# Shaping an antibody Fv against a DUF924 family protein

The target, a DUF924 family protein from Sphingomonadales (possibly one domain of it): MSEDRRQFLYMPFMHSEALADQERSLALFATLADGKPLAFAREHHALIERFGRFPHRNAALGRETRPAEKEAVEKGADW

The starting Fv, numbered sequentially along each chain: VH: QVQLQQSGPELVRPGVSVKISCKGSGYIKEWELMHWVKQSHAESLEWIGVILPALGAANYNQKFKDKATMTVDISSSTAYLELARLTSEDSAIYYCARDMRREDAIDYWGQGTLVTVSS VL: DIVMTQTPKFLLVSAGDKVTITCKASQSVGKYLTWYQQKPGQSPKLLIYYAYRRFTGVPDRFTGSGYGTDFTFTISTVQAEDLAVYFCQQDLGPPITFGGGTKVEIK

Folding the sequences together gives this model.
Amino acid sequence: MSEDRRQFLYMPFMHSEALADQERSLALFATLADGKPLAFAREHHALIERFGRFPHRNAALGRETRPAEKEAVEKGADW
Amino acid sequence: QVQLQQSGPELVRPGVSVKISCKGSGYIKEWELMHWVKQSHAESLEWIGVILPALGAANYNQKFKDKATMTVDISSSTAYLELARLTSEDSAIYYCARDMRREDAIDYWGQGTLVTVSS
Amino acid sequence: DIVMTQTPKFLLVSAGDKVTITCKASQSVGKYLTWYQQKPGQSPKLLIYYAYRRFTGVPDRFTGSGYGTDFTFTISTVQAEDLAVYFCQQDLGPPITFGGGTKVEIK
Repeated sequence: MSEDRRQFLYMPFMHSEALADQERSLALFATLADGKPLAFAREHHALIERFGRFPHRNAALGRETRPAEKEAVEKGADW
Repeated sequence: QVQLQQSGPELVRPGVSVKISCKGSGYIKEWELMHWVKQSHAESLEWIGVILPALGAANYNQKFKDKATMTVDISSSTAYLELARLTSEDSAIYYCARDMRREDAIDYWGQGTLVTVSS
Repeated sequence: DIVMTQTPKFLLVSAGDKVTITCKASQSVGKYLTWYQQKPGQSPKLLIYYAYRRFTGVPDRFTGSGYGTDFTFTISTVQAEDLAVYFCQQDLGPPITFGGGTKVEIK
């Protein structure tokens, strides 16, 4: 299986708001020869570890942005 | 208590293959990474690669791509490293090592397996 | 491959001395820098991850600092049981690479 297909299959774990799925994401992306996907997985994991959720999704999900999340929302990840 | 118990020393002739085992004392958790590392002498550590038991997915250091094969048997809680077409340059201590990703680091090492290749 | 250059190669110190070991990466590894201790006849043990975080059970005398390319590992007051080879390792991306080690001996 190509690495492009593996990245596609692993992507749902990186976008989950469950910390356990984020830990699985780190493990999955560590098995790729390209280090860039792991770098993104680490960024996603850091948000969930810190906030328990992706602050960028708050508006779309009808969630109030916490004061601690304001900087993360202002930096604006599109994902 | 997690412990990684590796198979005993190997004394082999050039050109043959050897298969080293690494057994977890509990069980190898399918979502914990297993690394293999070669130590040729006291100041020479080289990463061979990493395998994820859940999928058998592996990433090899290109230096070892044609030398090493990593596998895992989850039912026996055993990881394996096979080294092919051995030469004297393959003489080293080989470690298995666990990475839980919670600390984003290798956090526990087996005791090592000495491989000696002699004519 | 990211080359990890570790200095010094050897230190002979007295108990109570401060030990400082430097690790330099050939390109930025961010915070993804790990320190190990390998005592004679033993396998490596994790001391510090993320450049500065002590692993569980690691005494306070072991500290790490740095970011990017330049990293420092310090033993504030060396003890006899600290006789070992110390390694840095980068984990930014494959392949994982190690420094050449620093042997610390106590006179």

The site is mostly helical, running from target E23 to E49 around a short loop containing L32 and A33, with R6 and Y10 nearby. Every structure and binding effect here is computed, not measured. Each mutant is built on, and compared with, the best design so far: the incumbent.

## Around target A27 to L32

Problem: Heavy-chain L33 rests on target A27, while heavy-chain N59 touches T31 and L32 and hydrogen-bonds to the L32 backbone. What does heavy-chain L33N + N59S do?

Solution: It ranks far worse, with no reliable pose. Losing a nonpolar contact or shortening a hydrogen-bonding side chain could each be responsible.

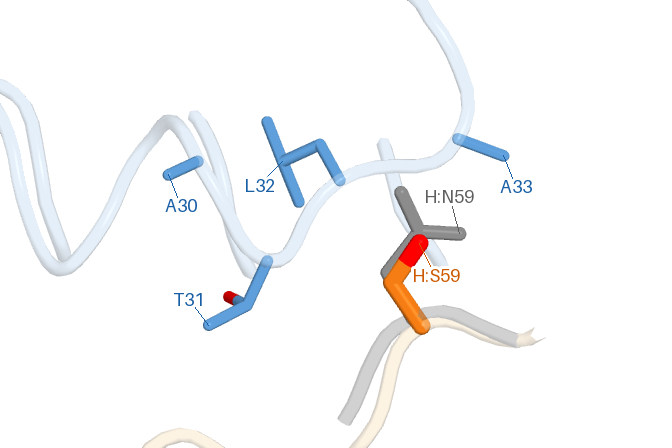
Heavy-chain N59S near target A30 to A33, overlaid on the earlier pose, with the old side chain gray, the new one orange and target residues blue. Only one of the repeated predictions is pictured each time, with dashes for its possible hydrogen bonds; the discussion ignores those that don't recur across predictions.

Problem: Light-chain Y32 lies against target R42. How does light-chain Y32H + heavy-chain N59D, at the target loop, fare?

Solution: Predicted binding is far weaker, and the placement is uncertain. Aspartate cannot donate a hydrogen bond to a backbone carbonyl, and histidine offers a smaller ring; either may matter.

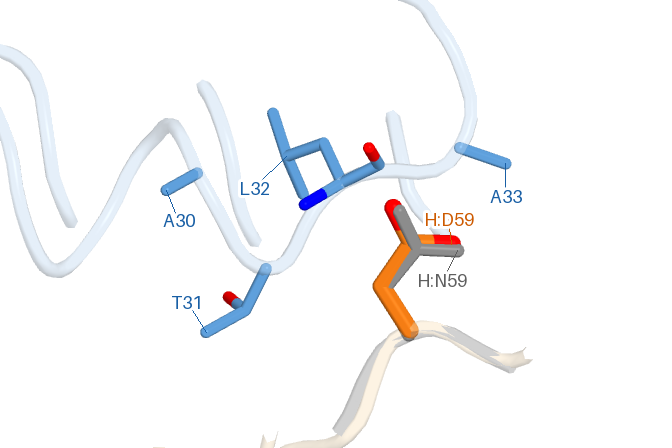
Heavy-chain N59D near target A30 to A33, overlaid on the earlier pose.

Problem: Heavy-chain L52 touches target A27 and L28. What about heavy-chain L52F + light-chain Y32K, the latter beside target R42?

Solution: The mutant scores far below the incumbent and has no trustworthy pose. Phenylalanine may crowd the helix, and lysine may repel R42.

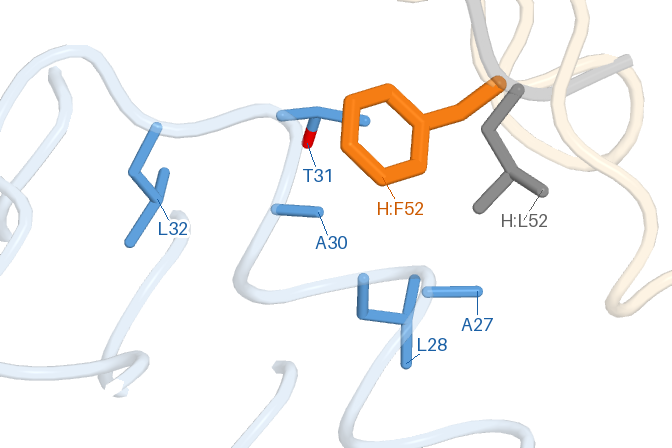
Heavy-chain L52F near target A27, L28 and T31, overlaid on the earlier pose.

Problem: Heavy-chain L55 contacts target Y10 and L28, and heavy-chain A57 meets T31. What follows from heavy-chain L55Y + A57L?

Solution: The pair ranks better and becomes the incumbent. L57 keeps the T31 contact, perhaps covering it more fully, while Y55 makes no lasting contact. Heavy-chain D104 gains target L26, but heavy-chain L52 leaves L28 and light-chain L92 loses a backbone hydrogen bond to R42. These contacts do not clearly explain the gain.

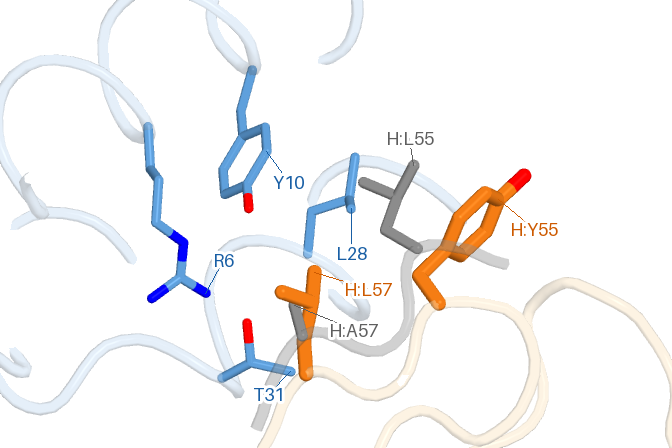
Heavy-chain L55Y + A57L with target R6, Y10, L28 and T31.

## The CDR3 loops

Problem: Heavy-chain D104 and light-chain D91 both form salt bridges with target R42; D104 also touches L26, and D91 makes a backbone hydrogen bond to R42. How does heavy-chain D104N + light-chain D91I compare?

Solution: Predicted binding is stronger, and both mutations stay. The salt bridges vanish and N104 only grazes the target, but I91 keeps the backbone bond. Light-chain Y32 and L92 gain hydrogen bonds to R42 involving backbone atoms. Burying neighboring carboxylates may have cost more than their salt bridges repaid.

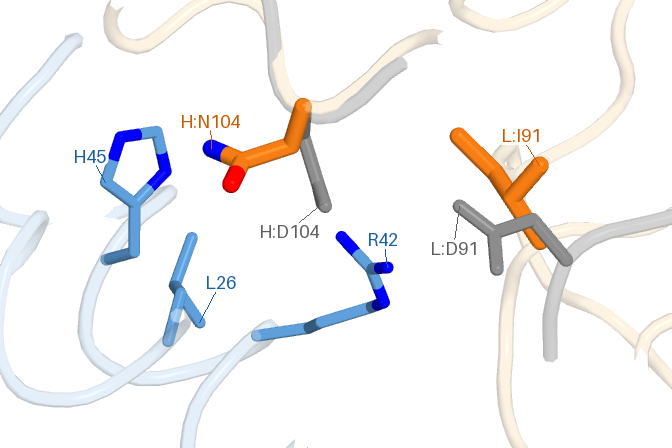
Heavy-chain D104N + light-chain D91I with target L26, R42 and H45.

Problem: Neither heavy-chain A105 nor light-chain I96 consistently reaches the target. Does heavy-chain A105I + light-chain I96F matter?

Solution: It is predicted to be advantageous and is carried forward. F96 reaches target L38, a natural nonpolar partner, while I105 still makes no lasting contact. Heavy-chain E103 and N104 gain backbone hydrogen bonds to R42, and N104 also bonds to the L26 backbone, though light-chain L92 loses its bond. Added packing and a repositioned CDR-H3 may both contribute.

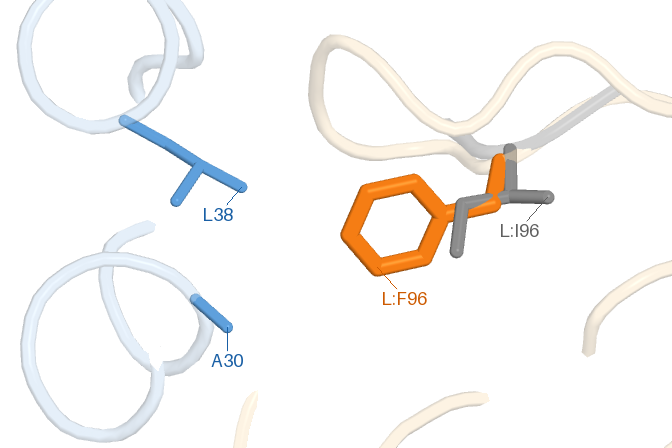
Light-chain I96F with target A30 and L38.

Problem: Heavy-chain E103 bonds through its backbone to target R42, touches H45 and sits near the like-charged E49. Light-chain G93 skims target G35 and L38. What does heavy-chain E103L + light-chain G93Q bring?

Solution: The pair is predicted to be tolerated, ranking about level, so the incumbent stays. L103 keeps the backbone bond but sheds both the H45 contact and the charge conflict, while Q93 meets G35. Gains and losses may cancel.

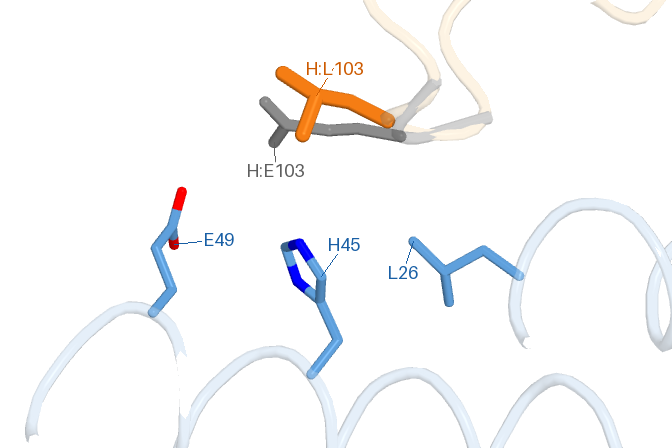
Heavy-chain E103L with target L26, H45 and E49.

Problem: Light-chain L92 rests on target A39, and light-chain F96 on L38. Where does light-chain L92F + F96S land?

Solution: It scores below the incumbent. F92 keeps A39 and adds a backbone bond to R42, but S96 leaves L38 and heavy-chain N104 loses its R42 bond. Uncovering L38 is a plausible cost.

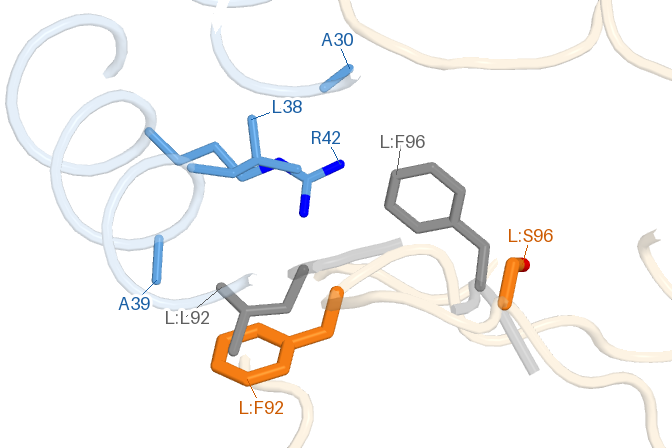
Light-chain L92F + F96S with target A30, L38, A39 and R42.

## The flanks of the site

Problem: Light-chain Y32 lies against target R42 and bonds to its backbone; light-chain R53 forms a salt bridge with target E49. What is the effect of light-chain Y32V + R53K?

Solution: Predicted binding is weaker. V32 still touches R42 but has no hydroxyl to bond with, K53 scarcely reaches E49, and heavy-chain N104 stops packing against L26. Keeping the positive charge does not preserve the salt bridge, perhaps because arginine reaches farther.

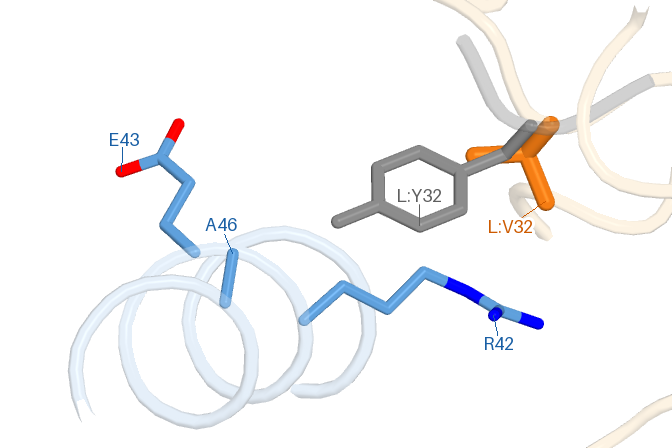
Light-chain Y32V with target R42, E43 and A46.

Problem: Heavy-chain W31 spans target R24 and L28, and heavy-chain L57 covers T31. How does heavy-chain W31L + L57N rank?

Solution: It ranks far worse. L31 reaches only R24, while N57 keeps T31 and adds a hydrogen bond to Y10. Heavy-chain N104 loses its L26 packing and R42 bond. The new polar contact probably cannot replace the lost nonpolar surface.

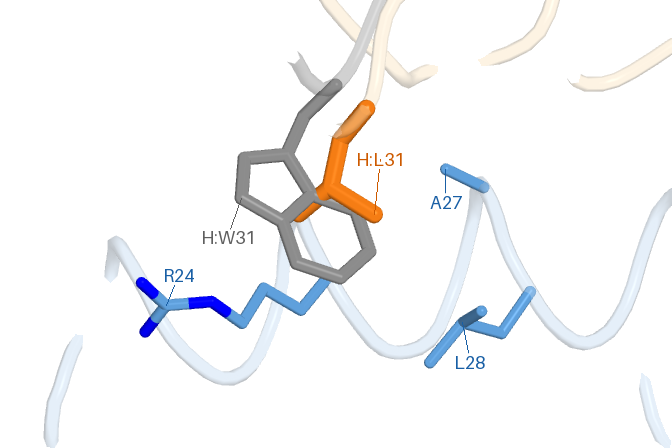
Heavy-chain W31L with target R24, A27 and L28.

Problem: Heavy-chain L52 sits on target A27, and light-chain Y32 holds R42. What happens with heavy-chain L52K + light-chain Y32S?

Solution: The pair is predicted to be severely damaging, and no dependable pose emerges. Lysine brings charge to a nonpolar patch, and serine lacks tyrosine's ring and reach; their effects cannot be separated.

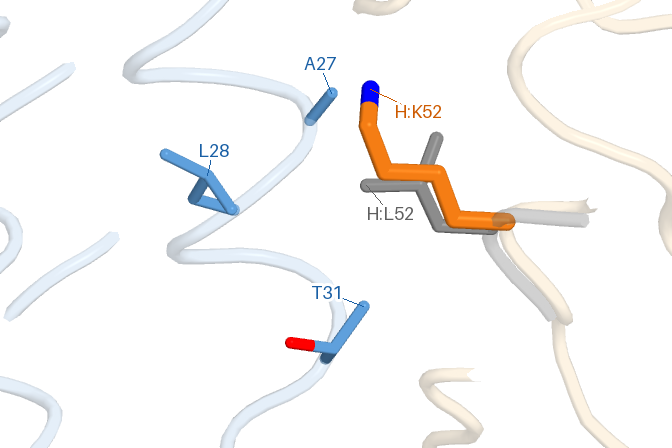
Heavy-chain L52K near target A27, L28 and T31, overlaid on the earlier pose.

Problem: Heavy-chain R102 leans on target E23, and light-chain P94 on target G35. What comes of heavy-chain R102E + light-chain P94S?

Solution: The mutant ranks worse. E102 hardly touches E23, plausibly through repulsion, and S94 trades G35 for a bond to the A33 backbone. Light-chain I91 gains packing against R42, but heavy-chain E103 and N104 lose their bonds to R42 and L26, respectively.

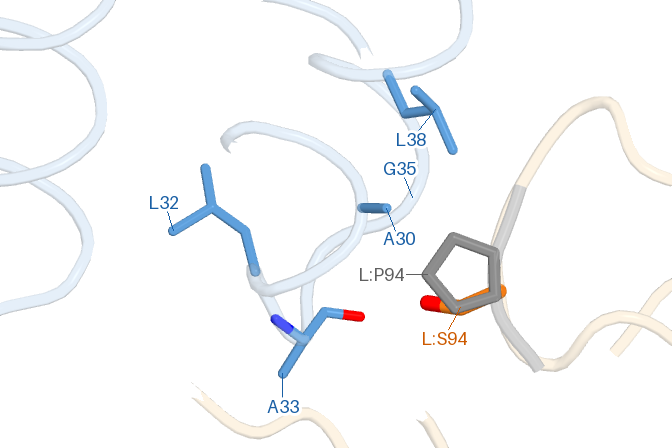
Light-chain P94S with target A30, L32, A33, G35 and L38.

Problem: Heavy-chain W31 covers target R24 and L28, while light-chain L92 meets A39. How does heavy-chain W31D + light-chain L92Y do?

Solution: Predicted binding is weaker. D31 gives up the packing and sits near the like-charged E23, a likely penalty. Y92 keeps A39 and gains a backbone bond to R42, as heavy-chain E103 loses its own. Heavy-chain L52 picks up L28 and T31, apparently without compensating.

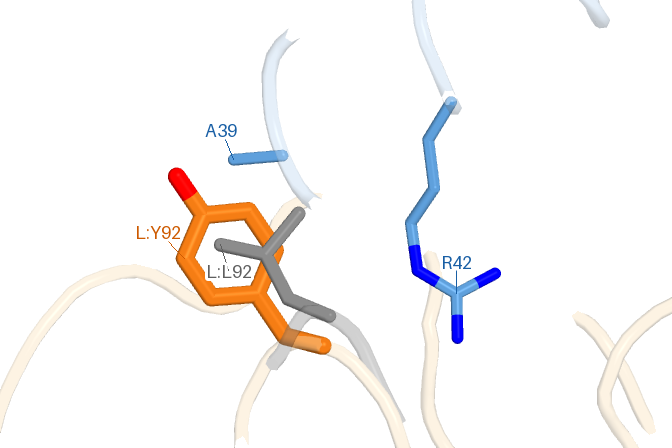
Light-chain L92Y with target A39 and R42.

## Target L26, R42 and their surroundings

Problem: Heavy-chain R102 contacts target E23, and light-chain I91 makes a backbone bond to R42. What does heavy-chain R102Y + light-chain I91D give?

Solution: It scores far below the incumbent. Y102 touches both E23 and L26, but heavy-chain N104 loses its L26 bond. D91 keeps the backbone bond without regaining a salt bridge. An unpaired carboxylate may be costly here, as may losing the positive charge beside E23.

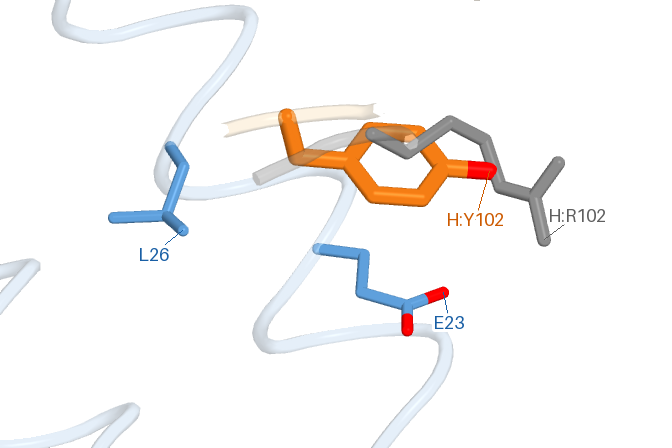
Heavy-chain R102Y with target E23 and L26.

Problem: Heavy-chain N104 touches target L26 and bonds to both L26 and R42; light-chain Y50 only brushes R42, H45 and E49. What about heavy-chain N104G + light-chain Y50L?

Solution: This is predicted to be damaging. G104 merely grazes R42 and L50 makes no lasting contact, although light-chain L92 regains its R42 bond. Glycine probably removes a useful link between the two helices and loosens the loop.

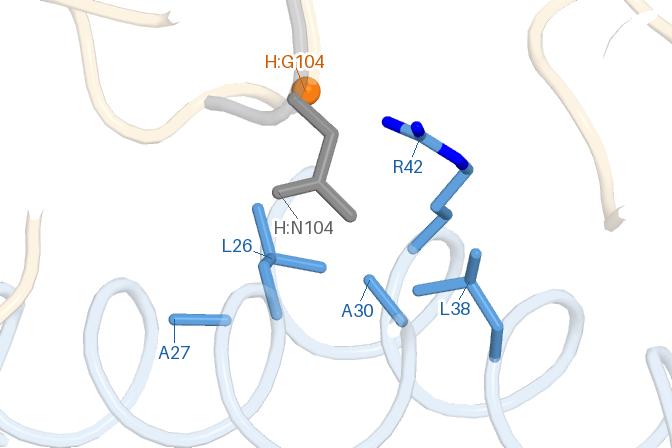
Heavy-chain N104G with target L26, A27, A30, L38 and R42.

Problem: Heavy-chain N59 touches target T31 and bonds to the backbones of A30 and L32; light-chain Y32 bonds to the R42 backbone. How does heavy-chain N59T + light-chain Y32H compare?

Solution: Predicted binding is far weaker. T59 touches T31 and L32 without those bonds, while H32 still touches and bonds to R42. Heavy-chain N104 loses its R42 bond, and light-chain P94 shifts from G35 to A33. Asparagine's amide may suit the exposed backbone particularly well.

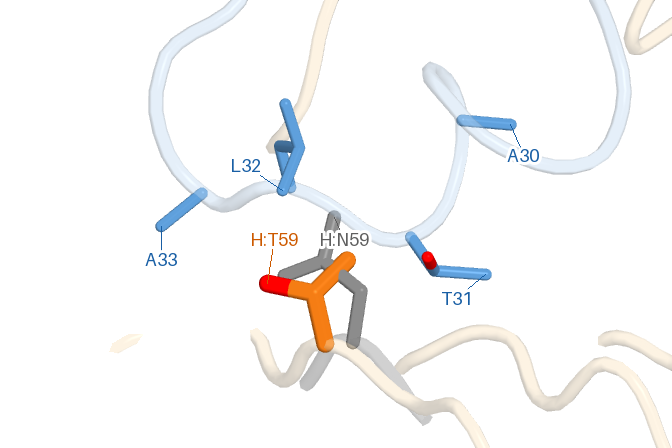
Heavy-chain N59T with target A30 to A33.

Problem: Light-chain R53 pairs with target E49, and light-chain P94 rests on G35. What is the result of light-chain R53N + P94S?

Solution: The mutant ranks far worse. N53 loses touch with the target, while S94 bonds to the backbones of L32 and A33. Those bonds seemingly cannot replace the salt bridge and proline's rigid packing.

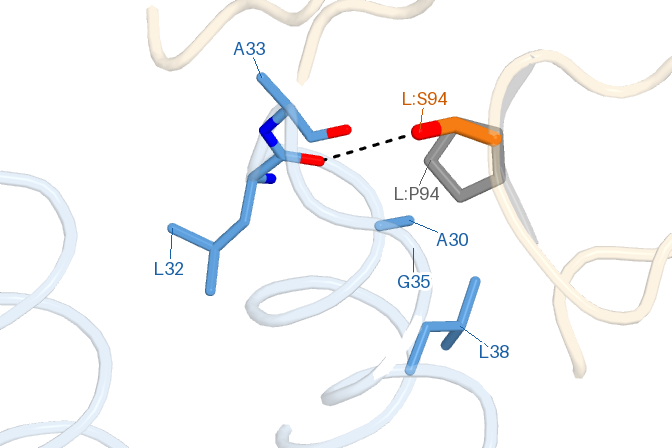
Light-chain P94S with target A30, L32, A33, G35 and L38.

## What this target wants

The best design carries heavy-chain L55Y + A57L + D104N + A105I and light-chain D91I + I96F. It ranks far better than the start, with moderate confidence in its predicted interface.

Its sequence: VH: QVQLQQSGPELVRPGVSVKISCKGSGYIKEWELMHWVKQSHAESLEWIGVILPAYGLANYNQKFKDKATMTVDISSSTAYLELARLTSEDSAIYYCARDMRRENIIDYWGQGTLVTVSS VL: DIVMTQTPKFLLVSAGDKVTITCKASQSVGKYLTWYQQKPGQSPKLLIYYAYRRFTGVPDRFTGSGYGTDFTFTISTVQAEDLAVYFCQQILGPPFTFGGGTKVEIK

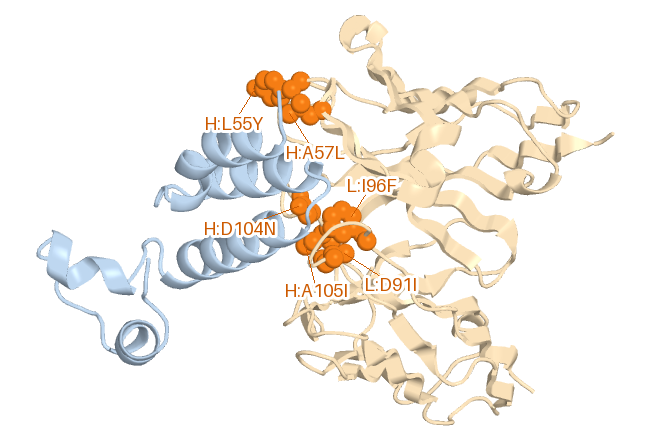
The final complex, target pale blue and binder pale orange, with side chains that differ from the start as orange spheres.

Because mutations came in pairs, each positional preference is an inference. The predictions favor nonpolar cover over target R24, A27, L28 and T31, supplied by heavy-chain W31, L33, L52 and L57. They similarly favor light-chain P94, F96 and L92 over target G35, L38 and A39.

Exposed target backbone appears to suit neutral hydrogen-bond donors: heavy-chain N59 at A30 and L32, heavy-chain N104 at L26, and light-chain Y32 at R42. Around R42, the predictions prefer packing and backbone bonds to aspartates at both heavy-chain 104 and light-chain 91. The acidic edges favor arginine, with heavy-chain R102 at target E23 and light-chain R53 at E49.

The predictions argue against acids near target E23, shrinking the aromatic contacts, replacing heavy-chain N59 or L52, and trading packing for an extra hydrogen bond.